# Side-chain replacements in a nanobody directed at phytoene synthase

Target, phytoene synthase from Sphingomonadales: MNAVLDLDPPTRLAIAYARSDIRSAFALLLQIDNRFADILRNSREPMIAQIKMAWWREAFASAAETRPKGEPLLQALNETGGRIPLSALEALASAWEHLLGHEQFSQEAIDTHSELRAEAIFKTYATWMGSMDDMHPIGRSWAFETLRMGFPERFADCTMPSAPLPKARALRPLSILTMSVRTGSGLRLILHALTGV

Starting nanobody (VHH): QVQLVESGGGMVQPGGSLRLSCAASGFTVRSYWMSWVRRAPGKGPEWVSVIWSDTTRASYADSVEGRFTISRDNAKNTLYLQMNSLKPEDTALYYCARIDGPDTIEGGDYWGQGTQVTVSS

Predicted structure:
């Protein structure tokens, strides 16, 4: 089964706008992010969720030929040829680990989570595109809103500043992700993807 | 062709000890995280312990921490669970499981038949 089809339509649109040579690596980062969200969502015991995260960290740190064969995302990781830096995968794991064991997310926990996901996904993509622009502000905004939408019952009155979307076409996948949490209109999102505005 | 065969269960008095074995075939135990899972009568599966691949690192459910020890013998391709200070609430059917991914830590596609442990006075 194509694991990209498990991602929501706006995320698939962002992936489709990625440059072809990094598209599968970008999709994989977003798939792993979604899998970690599922660990938080579906694990009733914080210790089990922590053990699942430890399994992922060990797998990420392992040589490709020694990784377990039964996890499709690890097979996909093997196929990226090291394109995704270990530091990005570790930042992503740390982001979700930081939320484990909390019935309600504090502002500090949300800030740390959002920074780490921005680092793991938005900075990594910008680096692949050779951009020197700081994508953390929009990455934090995207991470905050996706977290709030995914775990609304765990949010107190928490906030995250919005930030201007990048205008460069090379960064369009990041602006699509971010616009997708700012608008409820699929038409508006498609027009943004096509035009940049 | 993956098979797991649990053995070593039995009846024991509270405070007693048992060692469960899990003979594996069709794969190398060293290469996988392995776990023990149990099912008490009328209950769903409960994770007991996990051992990480190619190390002695292990984690335990709170209910068994300090009493149970998971281990493996790579030469015999066998996983073990040493159970000490047994309590009536440890009464269950015990399974070993191969961990192919994190979703299988609490039980997965590769289970054995199980071995019954009964703790009663």
């Amino acid at each position: 089964m194509n694991a990209v089809l498990d991602l929501d339509p706006p995320t698939r649109l962002a992936i489709a706008y990625a440059r072809s040579d990094i598209r599968s690596a970008f999709a994989l980062l977003l798939q792993i992010d979604n899998r970690f969200a599922d660990i938080l969502r579906n694990s009733r015991e914080p210790m089990i969720a922590q053990i699942k995260m430890a399994w992922w960290r060990e797998a990420f740190a392992s040589a490709a030929e020694t990784r377990p064969k039964g996890e499709p995302l690890l097979q996909a990781l093997n196929e990226t040829g090291g394109r995704i830096p270990l530091s990005a995968l570790e930042a992503l794991a740390s982001a979700w680990e930081h939320l484990l064991g909390h019935e309600q997310f504090s502002q500090e926990a949300i800030d740390t989570h959002s920074e780490l996901r921005a680092e793991a996904i938005f900075k990594t993509y910008a680096t692949w595109m050779g951009s020197m622009d700081d994508m953390h502000p929009i990455g934090r905004s995207w991470a905050f809103e996706t977290l709030r939408m995914g775990f609304p019952e765990r949010f107190a009155d928490c906030t995250m500043p919005s930030a201007p979307l990048p205008k460069a076409r090379a960064l369009r996948p990041l602006s699509i992700l971010t616009m997708s949490v700012r608008t409820g209109s699929g038409l508006r999102l498609i027009l943004h993807a096509l035009t940049g505005v | 062709q993956v098979q797991l065969v649990e053995s070593g269960g039995g009846m024991v008095q509270p405070g007693g000890s048992l060692r469960l074995s899990c003979a594996a075939s069709g794969f190398t135990v060293r290469s996988y995280w392995m776990s023990w899972v149990r099912r008490a009568p009328g209950k769903g599966p409960e994770w007991v312990s996990v051992i990480w691949s190619d190390t002695t690192r292990a984690s335990y459910a709170d209910s068994v921490e300090g009493r149970f020890t998971i281990s493996r013998d790579n030469a015999k391709n066998t996983l073990y669970l040493q159970m000490n200070s047994l309590k009536p609430e440890d009464t269950a059917l015990y399974y070993c499981a191969r961990i192919d991914g994190p979703d299988t830590i609490e039980g997965g596609d590769y289970w054995g038949q199980g071995t019954q442990v009964t703790v009663s006075s």

Numbering is sequential along each chain and follows no antibody scheme. The site centres on target helix residues M47, I48, I51, K52, A54, W55, W56 and E58, with the loop from R67 to E71 alongside. All structures and binding effects are computational predictions, with no experimental measurement behind them.

Each candidate carries one replacement and is compared with its parent, the best design up to that point.

## T104->S

Binder T104, in CDR3, has no steady contact with the target. T104->S appears to improve predicted binding, and this candidate becomes the parent. S104 makes no steady contact either, but binder V50 now rests against target I51. Removing a methyl group may let the loop settle differently.

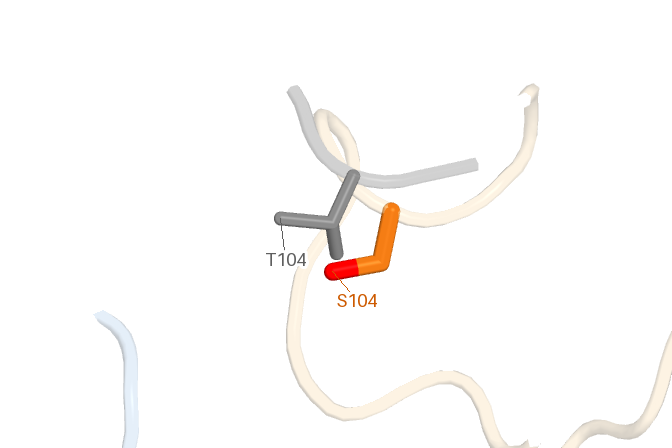
T104->S, with the old side chain gray and the new one orange; target residues, blue in other close-ups, are too distant to be drawn. Only one of the repeated predictions is pictured each time, with dashes for its possible hydrogen bonds; the description keeps to bonds found in a majority of the models.

## W33->Y

Binder W33, in CDR1, lies against target A54, W55 and E58 and hydrogen-bonds to E58. With W33->Y, predicted binding goes down sharply, and W33 stays. The candidate cannot be placed reliably on the target. Tyrosine probably cannot reproduce the broad surface and hydrogen-bond geometry of the indole.

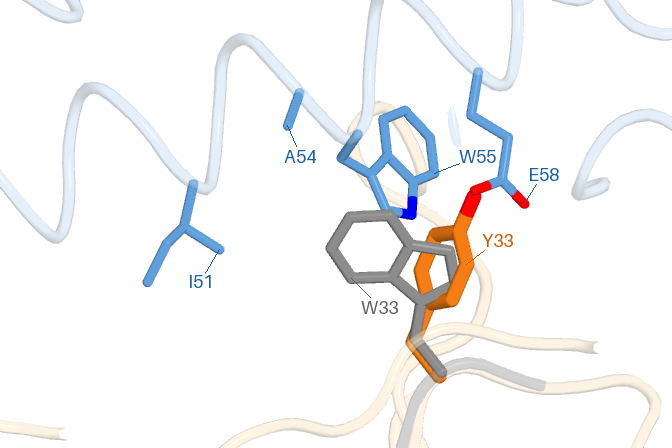
W33->Y laid onto the parent's pose, with target I51, A54, W55 and E58.

## E106->Y

Binder E106, in CDR3, touches target I48 and forms a salt bridge with target K52. The replacement E106->Y is made, and the computed outcome is a decline in binding, so the parent stands. No dependable pose emerges. The charge is gone, but the trouble may instead be a bulky ring that fits poorly beside I48.

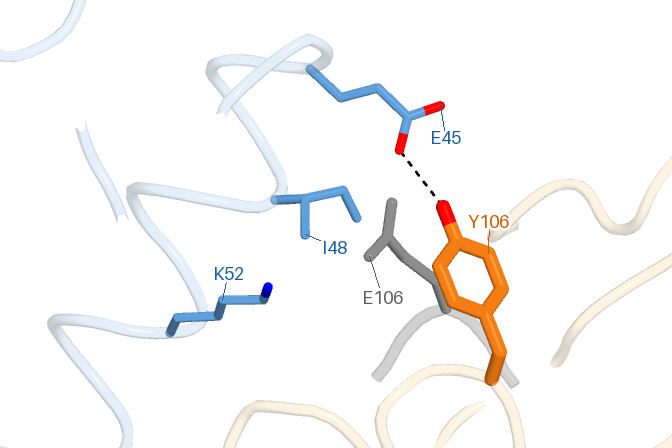
E106->Y, with target E45, I48 and K52.

## W33->I

W33->I puts a branched aliphatic chain in place of the binder ring that covers target A54, W55 and E58. We would expect binding to be much weaker than the parent's, and the replacement is dropped. The binding arrangement is again uncertain. Together with the tyrosine result, this suggests that neither aromaticity nor hydrophobicity alone substitutes for tryptophan.

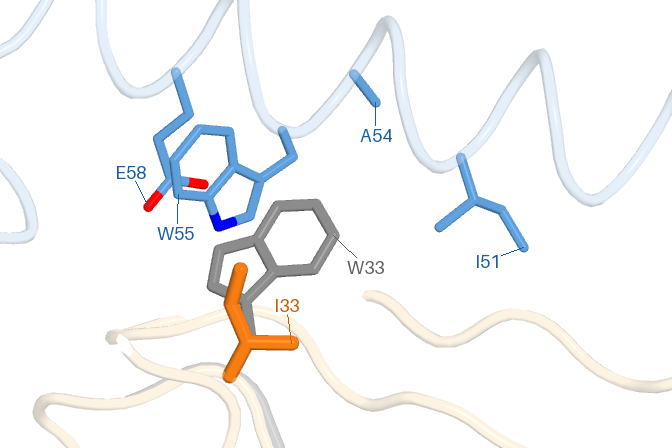
W33->I laid onto the parent's pose, with target I51, A54, W55 and E58.

## W52->N

Binder W52, in CDR2, sits against target A54. The W52->N candidate is predicted to keep roughly the parent's affinity and is not carried forward. N52 hydrogen-bonds to target E58, while binder D54 now lies near that same acidic residue. The new bond may offset the lost packing and the charge repulsion.

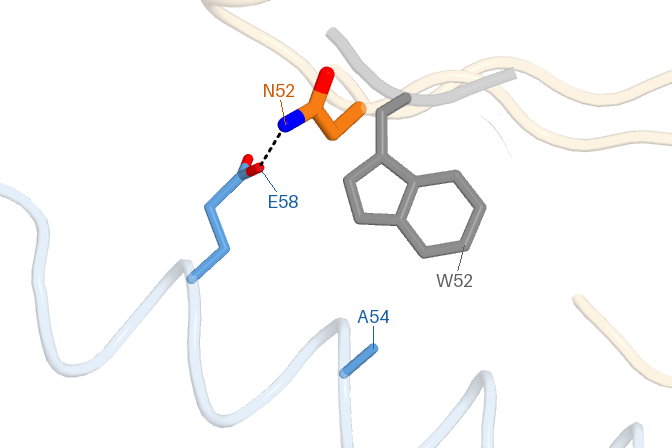
W52->N, with target A54 and E58.

## V29->F

Binder V29, in CDR1, makes no persistent target contact. The binder is modified through V29->F, and its predicted affinity rises greatly, making this the new parent.

F29 does not engage the target steadily either. Elsewhere, binder Y32 gains packing against target P68, and binder W33 against target I51. The improvement comes even though binder E106 loses its salt bridge with target K52 and binder D54 approaches the like-charged target E58. The phenyl ring plausibly fills space beneath CDR1 and positions the neighbouring aromatic residues.

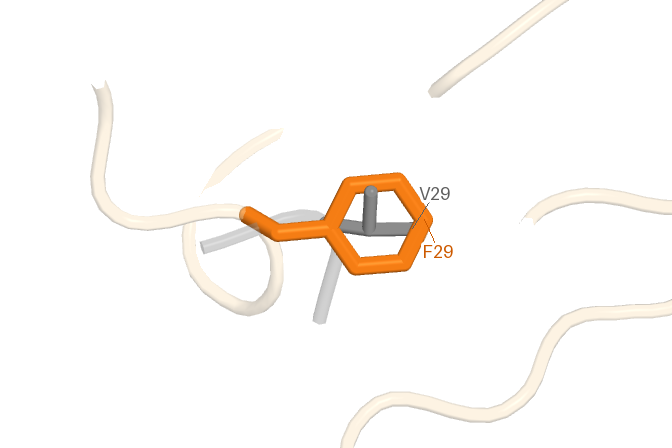
V29->F, with the old binder laid onto the new pose and no target residue near enough to draw.

## V50->T

Binder V50, in CDR2, contacts target I51. V50->T appears to impair modelled binding severely, and valine is retained. No trustworthy pose is obtained. Threonine has nearly the shape of valine, so the likely cost is a hydroxyl group buried against a nonpolar side chain.

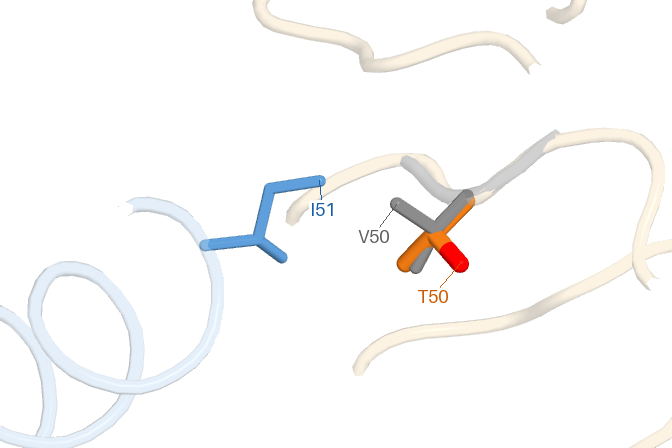
V50->T laid onto the parent's pose, with target I51.

## I105->L

Binder I105, in CDR3, nestles against target I51 and W55. With I105->L, predicted binding goes down, and the parent is kept. L105 still reaches I51 but touches target K52 in place of W55. Both side chains are hydrophobic and equal in size, so the position of the branch probably determines the fit against W55.

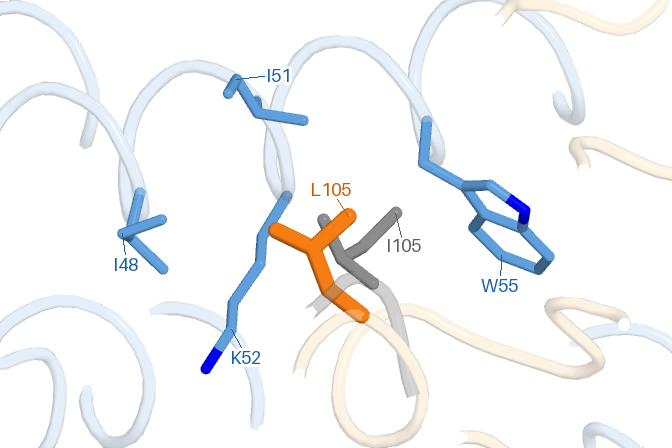
I105->L, with target I48, I51, K52 and W55.

## Y32->Q

Binder Y32, in CDR1, rests on P68 in the target loop. The replacement Y32->Q is made, and the predicted outcome is a steep decline in binding, so Y32 stays. Q32 holds no steady contact, and the binder adopts a different pose. Aromatic rings pack well against proline, and a flexible amide probably cannot provide the same anchor.

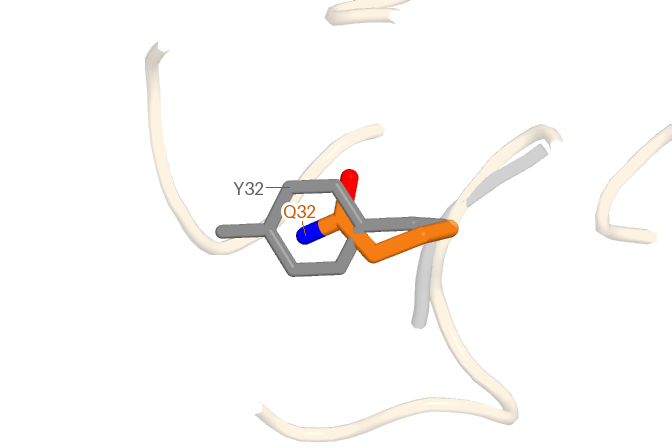
Y32->Q, with the old binder laid onto the new pose and no target residue near enough to draw.

## I105->Q

I105->Q introduces a polar group where the binder meets target I51 and W55. We would expect far weaker binding than the parent's, and the candidate is set aside. Q105 has no lasting target contact, and the pose changes. The loss exceeds that with leucine, suggesting that this position needs nonpolar character first and a particular shape second.

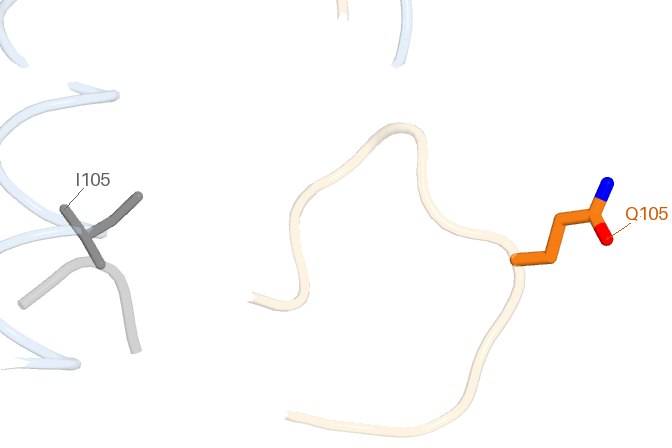
I105->Q, with the old binder laid onto the new pose and no target residue within drawing range.

## Y32->I

Y32->I exchanges the binder ring lying on target P68 for an aliphatic side chain. This candidate is predicted to lose much of its affinity and is not kept. I32 has no stable contact, and binder W33 loses its packing against target I51. Since glutamine also fares badly, the flat tyrosine side chain probably matters for holding the target loop, and it may help seat W33.

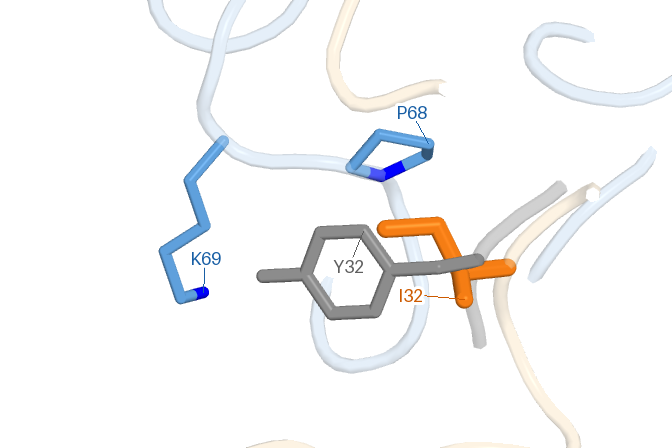
Y32->I, with target P68 and K69.

## E106->P

In the current parent, binder E106 touches target I48 but no longer pairs with target K52. The binder is modified through E106->P, and its computed affinity rises, so this candidate becomes the parent.

P106 keeps the I48 contact, while binder S53 and D54 gain backbone hydrogen bonds to target E58. Proline may stiffen CDR3 and offer I48 a compact nonpolar surface. That would fit the poor result with bulky tyrosine, although that replacement was made in an earlier parent.

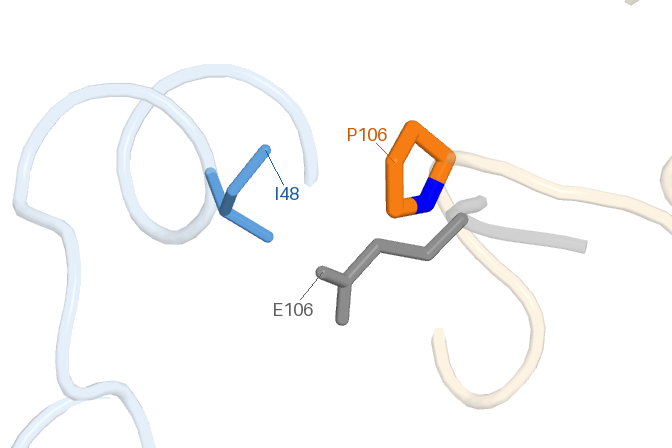
E106->P, with target I48.

## R57->K

Binder R57, in CDR2, forms a salt bridge with target E58. R57->K appears to have no appreciable effect on predicted binding, and arginine remains. K57 makes no steady contact, but binder D54 is also no longer close to E58. Losing an attraction and a repulsion together may leave the balance unchanged.

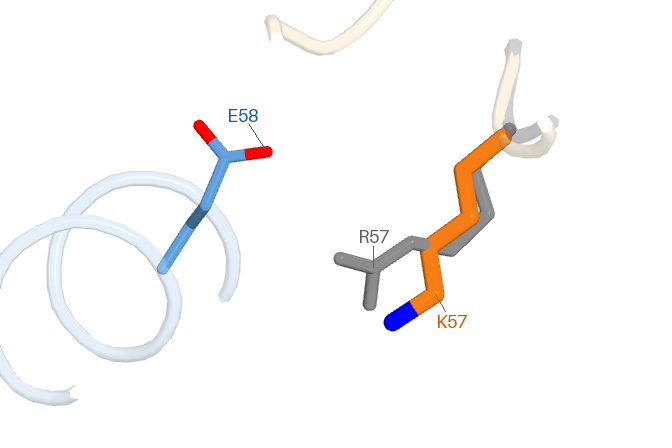
R57->K, with target E58.

## D54->N

Binder D54 makes a backbone hydrogen bond to target E58, while their negative charges sit close together. With D54->N, predicted binding stays about level, and the parent stands. N54 only grazes E58, which loses both its backbone hydrogen bond from binder S53 and its salt bridge with binder R57. These losses may cancel the relief from repulsion.

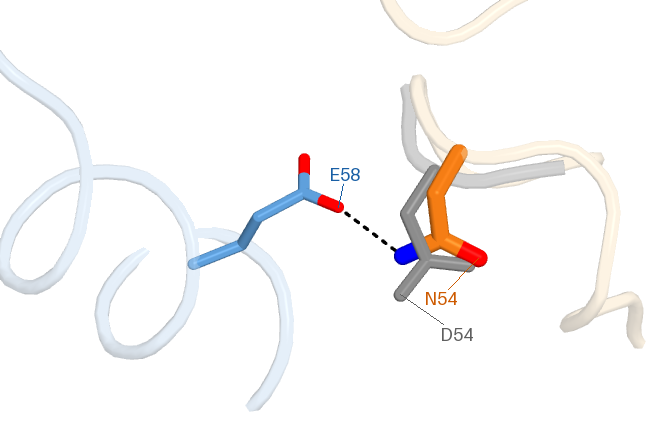
D54->N, with target E58.

## D103->S

Binder D103, in CDR3, lies near the similarly charged target E71. The replacement D103->S is made, and the computed outcome is essentially no change in binding, so it is not adopted. S103 makes only glancing contact with target K52. The repulsion it removes is probably weak, perhaps because water screens it.

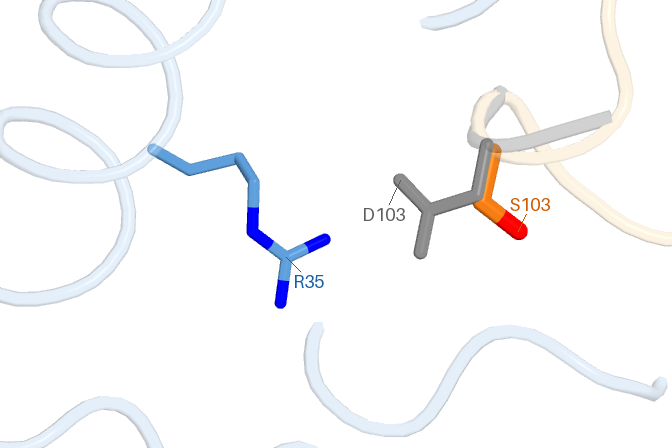
D103->S, with target R35.

## The final design

The best design overall combines T104->S, V29->F and E106->P. It is predicted to bind far better than the starting nanobody, and its interface is modelled with confidence.

Final sequence: QVQLVESGGGMVQPGGSLRLSCAASGFTFRSYWMSWVRRAPGKGPEWVSVIWSDTTRASYADSVEGRFTISRDNAKNTLYLQMNSLKPEDTALYYCARIDGPDSIPGGDYWGQGTQVTVSS

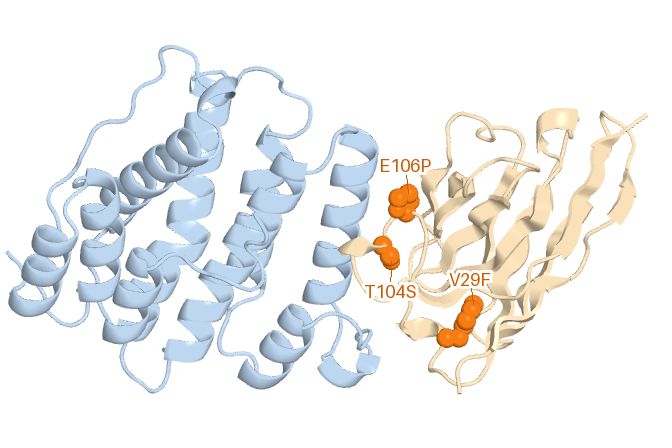
The whole final complex, with the target pale blue, the binder pale orange and side chains that differ from the start as orange spheres.

## What this target wants from a binder

The predictions favor close nonpolar packing against the target helix. On the binder, this means tryptophan at position 33 to span target I51, A54, W55 and E58, valine at 50 against target I51, and isoleucine at 105 against target I51 and W55. Tyrosine at 32 extends the interface to target P68 and the backbone of target K69. Binder W47 and P102 also contact the helix, but their importance is untested.

Around this core, the predictions favor binder residues that may shape the loops: phenylalanine at 29, serine at 104 and proline at 106. Only the proline steadily touches the target. Binder positions 52, 54, 57 and 103 each tolerate the one replacement tried, and removing a like charge at 54 or 103 brings no predicted gain.

The changes to avoid in the binder are polar side chains at 50 or 105, altered branching at 105, smaller substitutes for W33, nonaromatic residues at 32 and a bulky ring at 106.